# Reading a minibinder interface on a UPF0311 protein

An arginine on one of the target's strands presents a positive charge to any approaching binder, in a site that also includes loops and a helical stretch rich in hydrophobic side chains. The target is UPF0311 protein SAMN05216303_105319 from Pseudomonadota, and the sequence shown may be one domain of it. All structures here are computed, and every verdict on binding is a prediction from a modeled interface, not a measurement.

Target sequence: MIELNDDQQPHWLPDMPPQFEFAFHMRVVTGPISRLQQINGGGSDMLMMTIDGGDVRGPRVSGKLMPGGTEWPLVYPDGVSRIDARYSFVCDDGTVIGVRNSGFRRGPPEVMVRLLSRREVVDARDYYFRTWSMFDAPAGPHQWLGQTVFVGIGERHPDLLHLRYYAML

Starting minibinder, 87 residues: MTDEEIREAFEIVVEEIEAGDEDEAKEKMRKVFRKLLKKNGGNKFKALLQIQEWAREINVSDEMQTIIIKQFLIAMKEYDEENDDDN

Computed backbone of the complex, before any changes:
């Protein structure tokens, strides 16, 4: 065990919340849910959905989601979903951007049953849907995407998923 | 009951609702859902995912999907009420 003393304090770390700036909004079309029950003999299930398309709109980036991505959420026994998605989008200038999306989706059981049913719009204030994303971008006008930390707020509709992203300043 | 017995009961009740005997069949559907909840230790998410899989495999209509979700939400509340007394 390493022991530290109280005089080992930061020189300057802000004692205030980090600041965020709106970056872009994604609309993500997902396919039907497939289920892998009792992953590795445990109490969790894994879901799989294809990511079939959509778009990206923002002041510094716009484009279309490419088909061929997937989302593989792990559903814990208590109903918390750990989000894990891998996909890409093509910018209006033809540049392809890679996306890795992680996060959590959770809420009261009744709310989550309605959400998972994909039969109605559930008020996103009634559940927790928060993500963080990493992007892979080539050198040039989009490279800031691969050099920035982003967080997202999600809203699941029957037909598609909304993700609004914010850059950590 | 086994998972297969519960599934068979679910399929019968879907057929009964489709045949127009909705109120009695919906009550039977809720009883089936409460048995599924009990078999899954009260886990609403495992039960829902199982019901959705069964509904997909027998190709139920959009209208039936809406009925199924409504009845499951009611059955969840019924299950909780029966089991909130230190069950």
């Amino acid at each position: 065990m390493i022991e530290l003393n109280d005089d080992q304090q930061p020189h300057w770390l802000p004692d205030m919340p980090p600041q965020f700036e709106f970056a872009f909004h994604m609309r993500v079309v997902t396919g039907p849910i497939s289920r892998l029950q009792q992953i590795n003999g445990g109490g969790s299930d894994m879901l799989m959905m294809t990511i079939d398309g959509g778009d990206v709109r923002g002041p510094r980036v716009s484009g279309k989601l490419m088909p061929g991505g997937t989302e593989w959420p792990l559903v814990y026994p208590d109903g918390v979903s750990r989000i894990d998605a891998r996909y890409s989008f093509v910018c209006d200038d033809g540049t392809v951007i890679g996306v890795r999306n992680s996060g959590f989706r959770r809420g009261p059981p009744e709310v989550m049953v309605r959400l998972l049913s994909r039969r109605e719009v559930v008020d996103a204030r009634d559940y927790y849907f928060r993500t963080w994303s990493m992007f892979d971008a080539p050198a040039g006008p989009h490279q800031w995407l691969g050099q920035t930390v982003f967080v997202g707020i999600g809203e699941r509709h029957p037909d598609l998923l909304h993700l609004r992203y914010y850059a950590m300043l | 009951m086994t998972d297969e017995e519960i599934r068979e009961a679910f399929e019968i009740v879907v057929e009964e609702i489709e045949a127009g005997d909705e109120d009695e069949a919906k009550e039977k559907m809720r009883k089936v859902f409460r048995k599924l909840l009990k078999k899954n230790g009260g886990n609403k998410f495992k039960a829902l995912l199982q019901i959705q899989e069964w509904a997909r495999e027998i190709n139920v209509s959009d209208e039936m999907q809406t009925i199924i979700i409504k009845q499951f939400l009611i059955a969840m509340k019924e299950y909780d009420e029966e089991n909130d007394d230190d069950n």

The binder meets the target mainly through its helices 3 and 4. Replacements are always in the binder, and each variant is built on and compared with the current lead, initially the starting design.

## Q52E and F72P

What do Q52E and F72P do to binding?

Prediction: They weaken it.

In helix 3, Q52 hydrogen-bonds to the backbone of target L116. Glutamate lacks the amide donor and instead rests against target V113 and S117. In helix 4, proline gives up F72's contact with V113 and may also distort the helix. The pose shifts, and either replacement could be responsible.

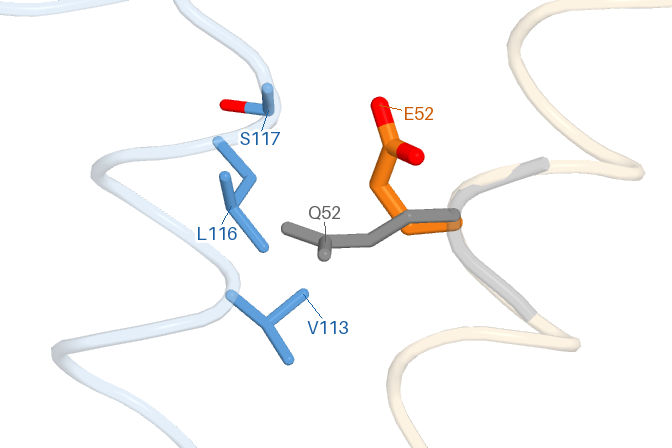
Q52E near target V113, L116 and S117, with the old binder laid onto the new pose; in close-ups the old side chain is gray, the new one orange and target residues blue. Dashes in these pictures mark polar contacts in a single prediction; the description keeps to bonds found in a majority of the models.

## Q50T

Is the Q50T variant better, worse or tied?

Prediction: Better.

Q50, in helix 3, only grazes target R35, the strand arginine. Threonine hydrogen-bonds to it, and a short side chain with little freedom to lose plausibly makes that bond cheaply. T50 is carried forward.

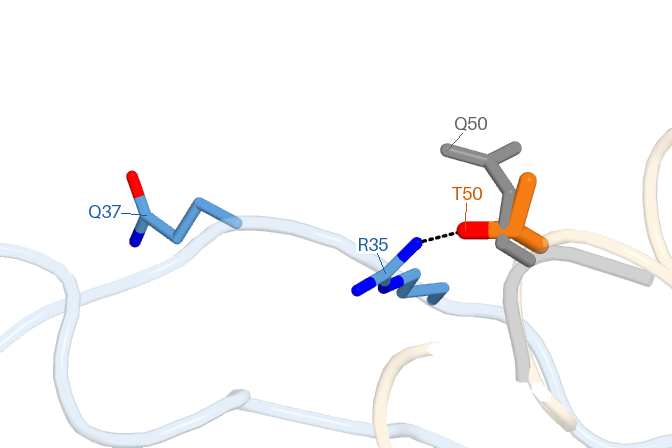
Q50T with target R35 and Q37.

## L48F

How does L48F alter the interaction with the target?

Prediction: It leaves the interaction essentially unaltered.

L48, in helix 3, lies against target V113 and L116, and the larger ring also reaches S117. However, hydrogen bonds from binder Q52 to the target L116 backbone and from binder Q65 to target R119 disappear, perhaps cancelling the extra packing. The current lead keeps leucine.

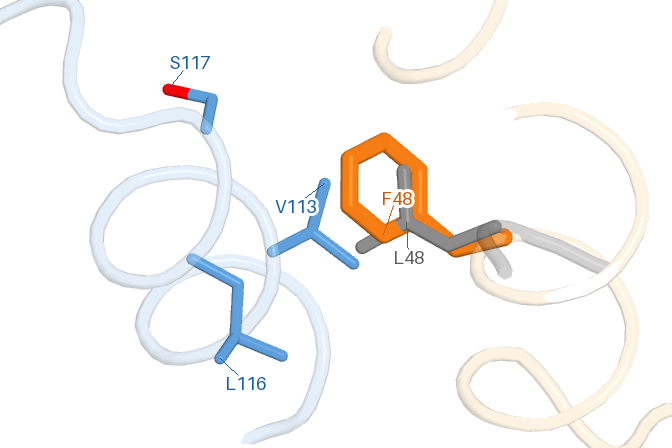
L48F with target V113, L116 and S117.

## Q52E and M76A

Do Q52E and M76A strengthen binding?

Prediction: No, binding gets weaker.

E52 again loses the backbone hydrogen bond to target L116, this time just brushing S117. M76, in helix 4, covers target P109, E110 and V113, which alanine is too short to reach. Both losses could contribute.

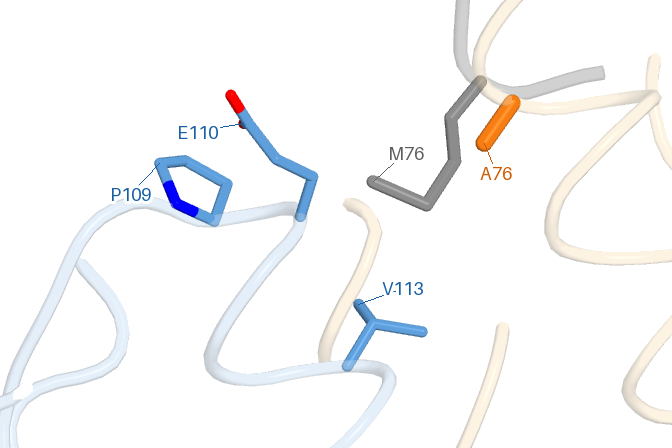
M76A with target P109, E110 and V113.

## F45I and L48F

Can F45I and L48F be regarded as beneficial for engaging the target?

Prediction: Yes, the pair is beneficial.

F45, in helix 3, spreads across target D78, G79, P109 and M112, whereas isoleucine touches G79 and M112. F48 again reaches S117, and binder R56 gains a hydrogen bond to the target I33 backbone. Since L48F alone ties, the gain appears to need I45, by itself or together with F48. A smaller side chain may let the helix seat more comfortably. Both replacements enter the current lead.

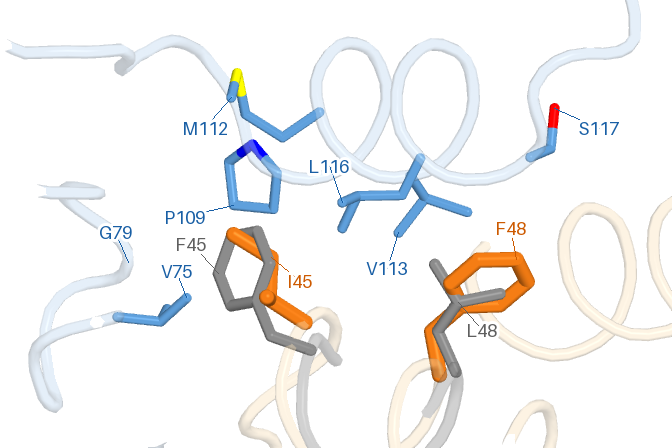
F45I and L48F with target residues including G79, P109, M112, V113, L116 and S117.

## K46E and L49P

Will K46E and L49P let the binder engage the target more strongly?

Prediction: No, far less strongly, and the model cannot place the binder reliably.

In the current lead, K46 forms a salt bridge with target D45 and a hydrogen bond to the G42 backbone, while L49 rests on target D45 and L47. Glutamate would set like charges together, and proline would probably disrupt helix 3. Without a trustworthy pose, these remain chemical inferences.

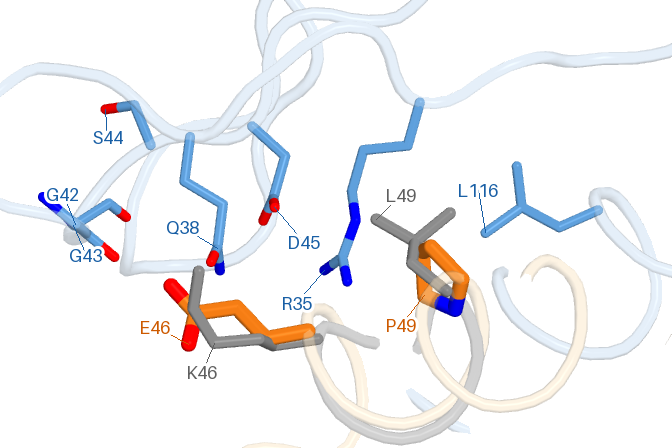
K46E and L49P, with the variant laid onto the earlier design's pose, near target R35, G42, D45 and L116.

## T50A and F72I

What effect do T50A and F72I have on binding?

Prediction: They weaken it.

Alanine has no hydroxyl, so the hydrogen bond from position 50 to target R35 vanishes. Isoleucine is hydrophobic but does not maintain F72's contact with target V113, suggesting that reach matters there. The cost cannot be divided between them.

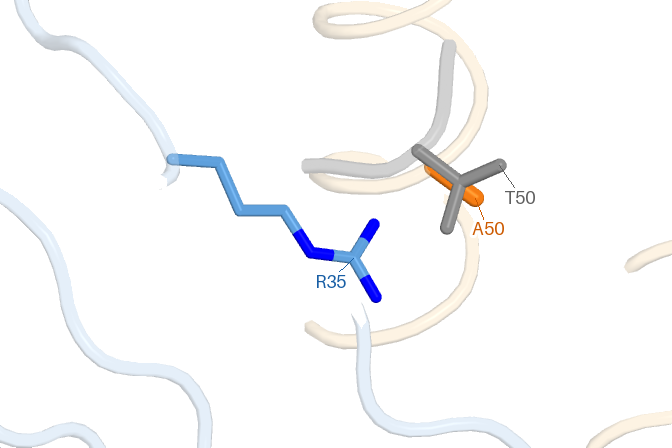
T50A with target R35.

## D62Y

Does the D62Y variant come out better, worse or level?

Prediction: Worse.

D62, in helix 4, forms a salt bridge with R119 on a target loop. Tyrosine lies against that arginine and hydrogen-bonds to it through both side chain and backbone, and binder T66 bonds to it too. These neutral contacts apparently fail to make up for the lost charge pairing.

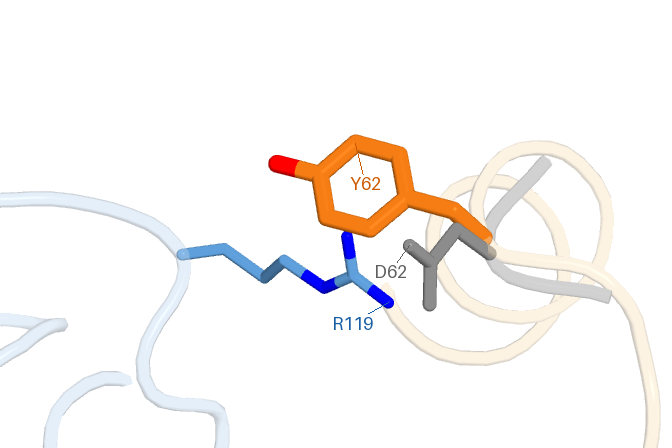
D62Y with target R119.

## K46R and N59G

How do K46R and N59G change the interaction?

Prediction: The interaction is enhanced.

R46 retains lysine's salt bridge with target D45 and hydrogen bond to the G42 backbone, then adds a bond to the G43 backbone and contact with Q38. Its broad guanidinium group suits this polar pocket, although it approaches the like charge of target R35. Loop position 59 makes no lasting target contact before or after, but glycine could act through the binder's shape. Neither replacement is isolated, and both are carried forward.

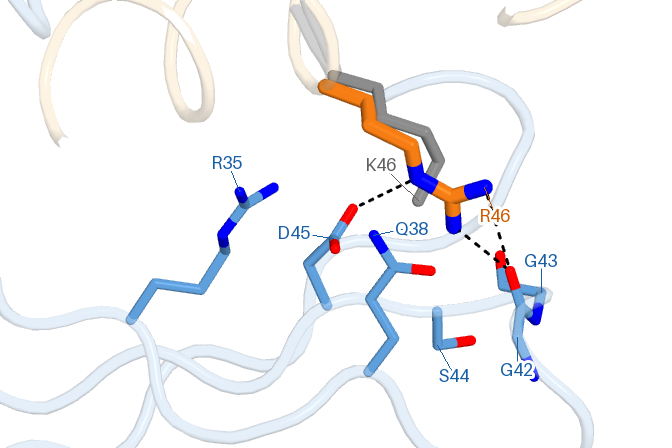
K46R with target R35, Q38, G42, G43, S44 and D45.

## L49Y and F72W

Do L49Y and F72W make the binder hold the target more tightly?

Prediction: No, binding gets much weaker.

L49 now sits against target R35 and L47. Tyrosine keeps L47, leaves R35 and reaches I33 and L116, while W72 still meets target V113. Binder I45 loses target M112 and L116, and binder R46 loses Q38. The bulkier rings may push neighboring side chains out of place.

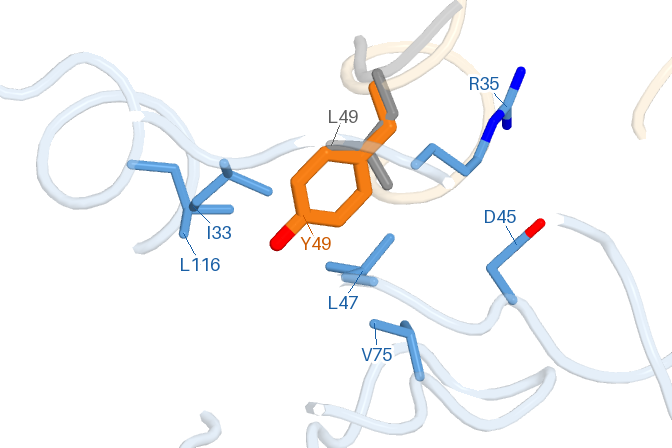
L49Y with target residues including I33, R35, L47 and L116.

## R46S and R56Q

Are R46S and R56Q beneficial for engaging the target?

Prediction: No, together they are inconsequential.

Serine gives up the salt bridge and the bonds to the target's glycine loop, but position 46 now hydrogen-bonds to target R35, Q38 and D45. This network, with no like charge beside R35, may compensate. Q56, in helix 3, loses the bond to the target I33 backbone. The current lead keeps both arginines.

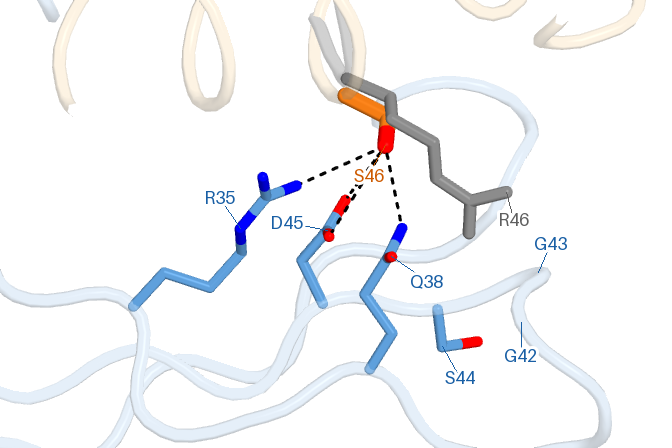
R46S with target residues including R35, Q38 and D45.

## K44Y

Will K44Y give stronger engagement of the target?

Prediction: No, it is about as strong.

K44, in helix 3, touches target P109, and tyrosine extends this contact to V113. Meanwhile binder I45 trades target M112 for V75 and G79, and binder L73 and M76 lose R114 and E110, respectively. Packing seems to be redistributed without net benefit, and K44 stays.

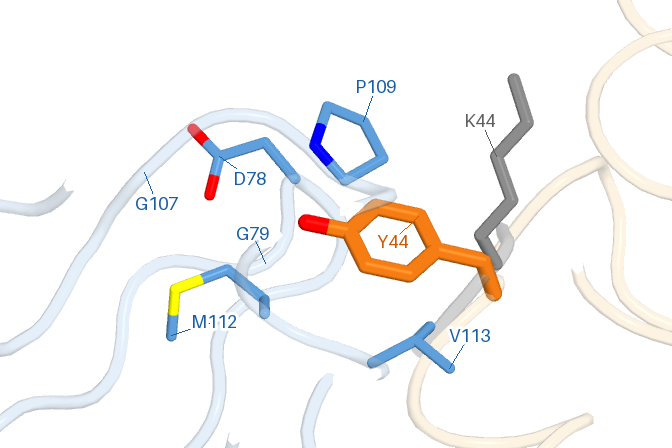
K44Y with target residues including P109, M112 and V113.

## R46N and F48I

What happens to binding with R46N and F48I?

Prediction: It weakens.

N46 hydrogen-bonds only to target D45, matching neither arginine's network nor serine's. I48 keeps target V113 but loses L116 and S117. Binder Q52 regains its bond to the L116 backbone, which apparently does not offset the thinner contact at these positions.

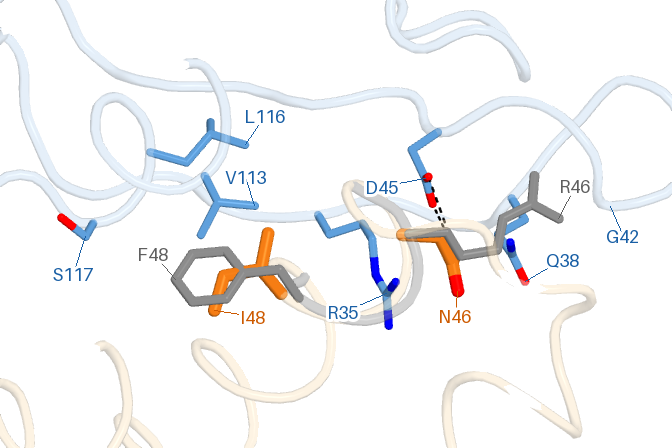
R46N and F48I with target residues including Q38, D45, V113, L116 and S117.

## I45K and E53K

Is the variant with I45K and E53K better, worse or tied?

Prediction: Far worse, with no dependable placement of the binder.

In the current lead, I45 nestles against target M112 and L116, and E53, also in helix 3, forms a salt bridge with target R35. The lysines would put a charge in a hydrophobic patch and turn an attraction into a repulsion. Either might disrupt docking, though the uncertain pose cannot confirm it.

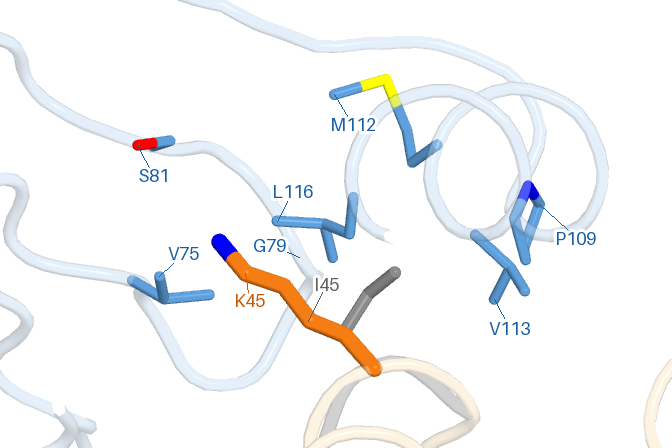
I45K, with the variant laid onto the earlier design's pose, near target residues including V75, M112 and L116.

## R46F and F48G

How do R46F and F48G affect the interaction?

Prediction: The interaction is diminished.

F46 lies against target D45, V75 and P77, and its backbone hydrogen-bonds to R35, but the ring cannot pair with D45's charge. G48 abandons target V113, L116 and S117 and may loosen helix 3. Lost polar bonds and lost packing are both plausible causes.

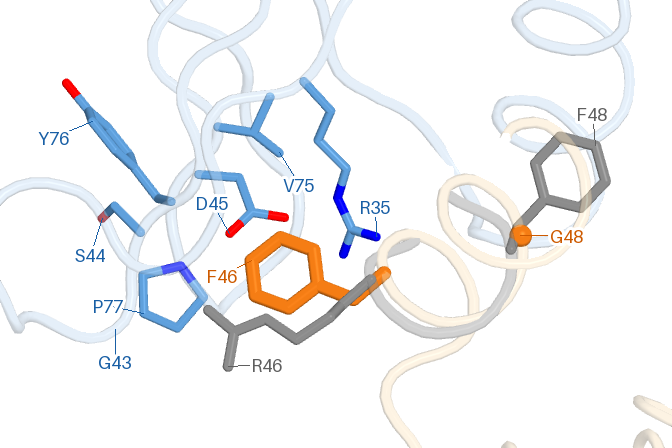
R46F and F48G with target residues including R35, D45, V75 and P77.

## Q65L and T66D

Do Q65L and T66D strengthen binding?

Prediction: Yes, they strengthen it.

Both helix 4 positions face target R119. Leucine preserves Q65's contact with a more hydrophobic surface, and aspartate turns T66's glancing touch into a salt bridge alongside that of binder D62. Binder Q52 also recovers its bond to the target L116 backbone. The added charge pairing is an appealing explanation, but it is not tested alone. Both replacements join the current lead.

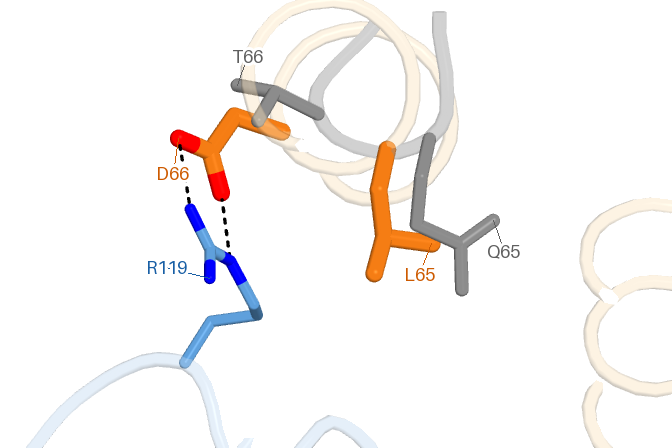
Q65L and T66D with target R119.

## L49K and E53L

Can L49K and E53L be considered helpful for engaging the target?

Prediction: No, they are strongly detrimental.

K49 keeps leucine's contacts with target L47 and L116 but loses R35, and it brings a charge to hydrophobic neighbors. L53 touches target S34 and R35 but cannot form glutamate's salt bridge. Poorer chemical matching at either position could explain the drop.

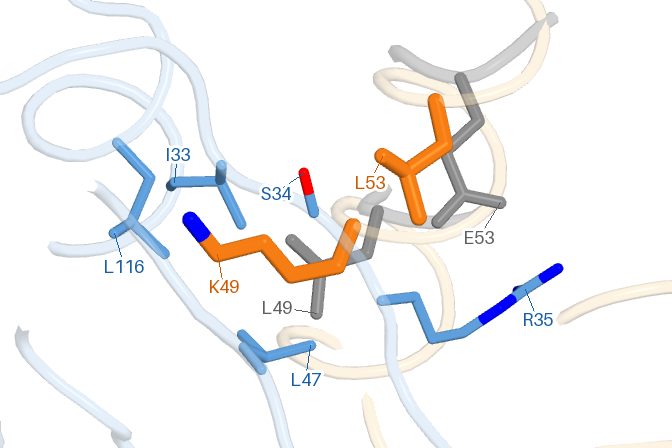
L49K and E53L with target I33, S34, R35, L47 and L116.

## The overall best design

The best design carries F45I, K46R, L48F, Q50T, N59G, Q65L and T66D. It is predicted to bind far better than the starting design, with a confidently modeled interface.

Final sequence: MTDEEIREAFEIVVEEIEAGDEDEAKEKMRKVFRKLLKKNGGNKIRAFLTIQEWAREIGVSDEMLDIIIKQFLIAMKEYDEENDDDN

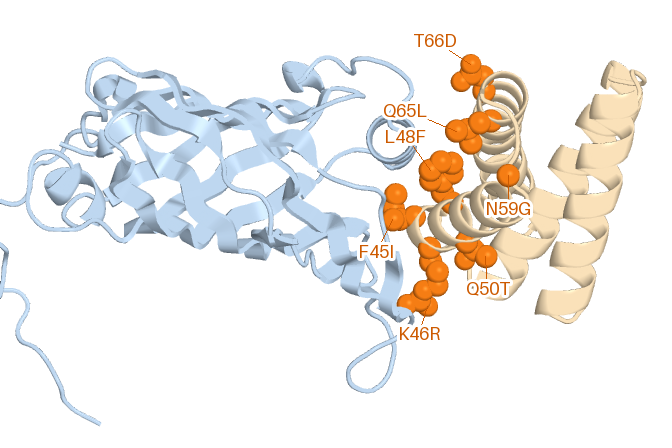
The whole final complex, with the target pale blue, the binder pale orange and side chains that differ from the start as orange spheres.

## What this target wants from a binder

The predictions favor polar partners for the target's arginines. Target R35 takes a hydrogen bond from binder T50 and a salt bridge from E53. Target R119 pairs with binder D62 and D66, with L65 and I69 alongside. Facing target D45 and Q38, binder position 46 favors a well-connected hydrogen-bonding side chain: arginine in the best design, though serine holds level when paired with R56Q.

Elsewhere, the predictions favor hydrophobic side chains of fitting size. Binder I45 meets target M112 and L116, F48 covers V113, L116 and S117, and L49 rests on R35, L47 and L116. Binder F72, L73 and M76 cover the target helix from P109 to R114. Binder position 44 accepts lysine or tyrosine, and Q52 offers a backbone hydrogen bond that some favored variants do without.

The predictions argue against removing the acids at binder positions 53 and 62, placing lysine at 45 or 49, or placing glutamate at 46 or 52. They also disfavor proline in the contact helices, shrinking positions 48, 72 or 76, and enlarging 49 and 72 together. Apart from D62Y, these warnings rest on paired replacements, so the share of each position remains uncertain.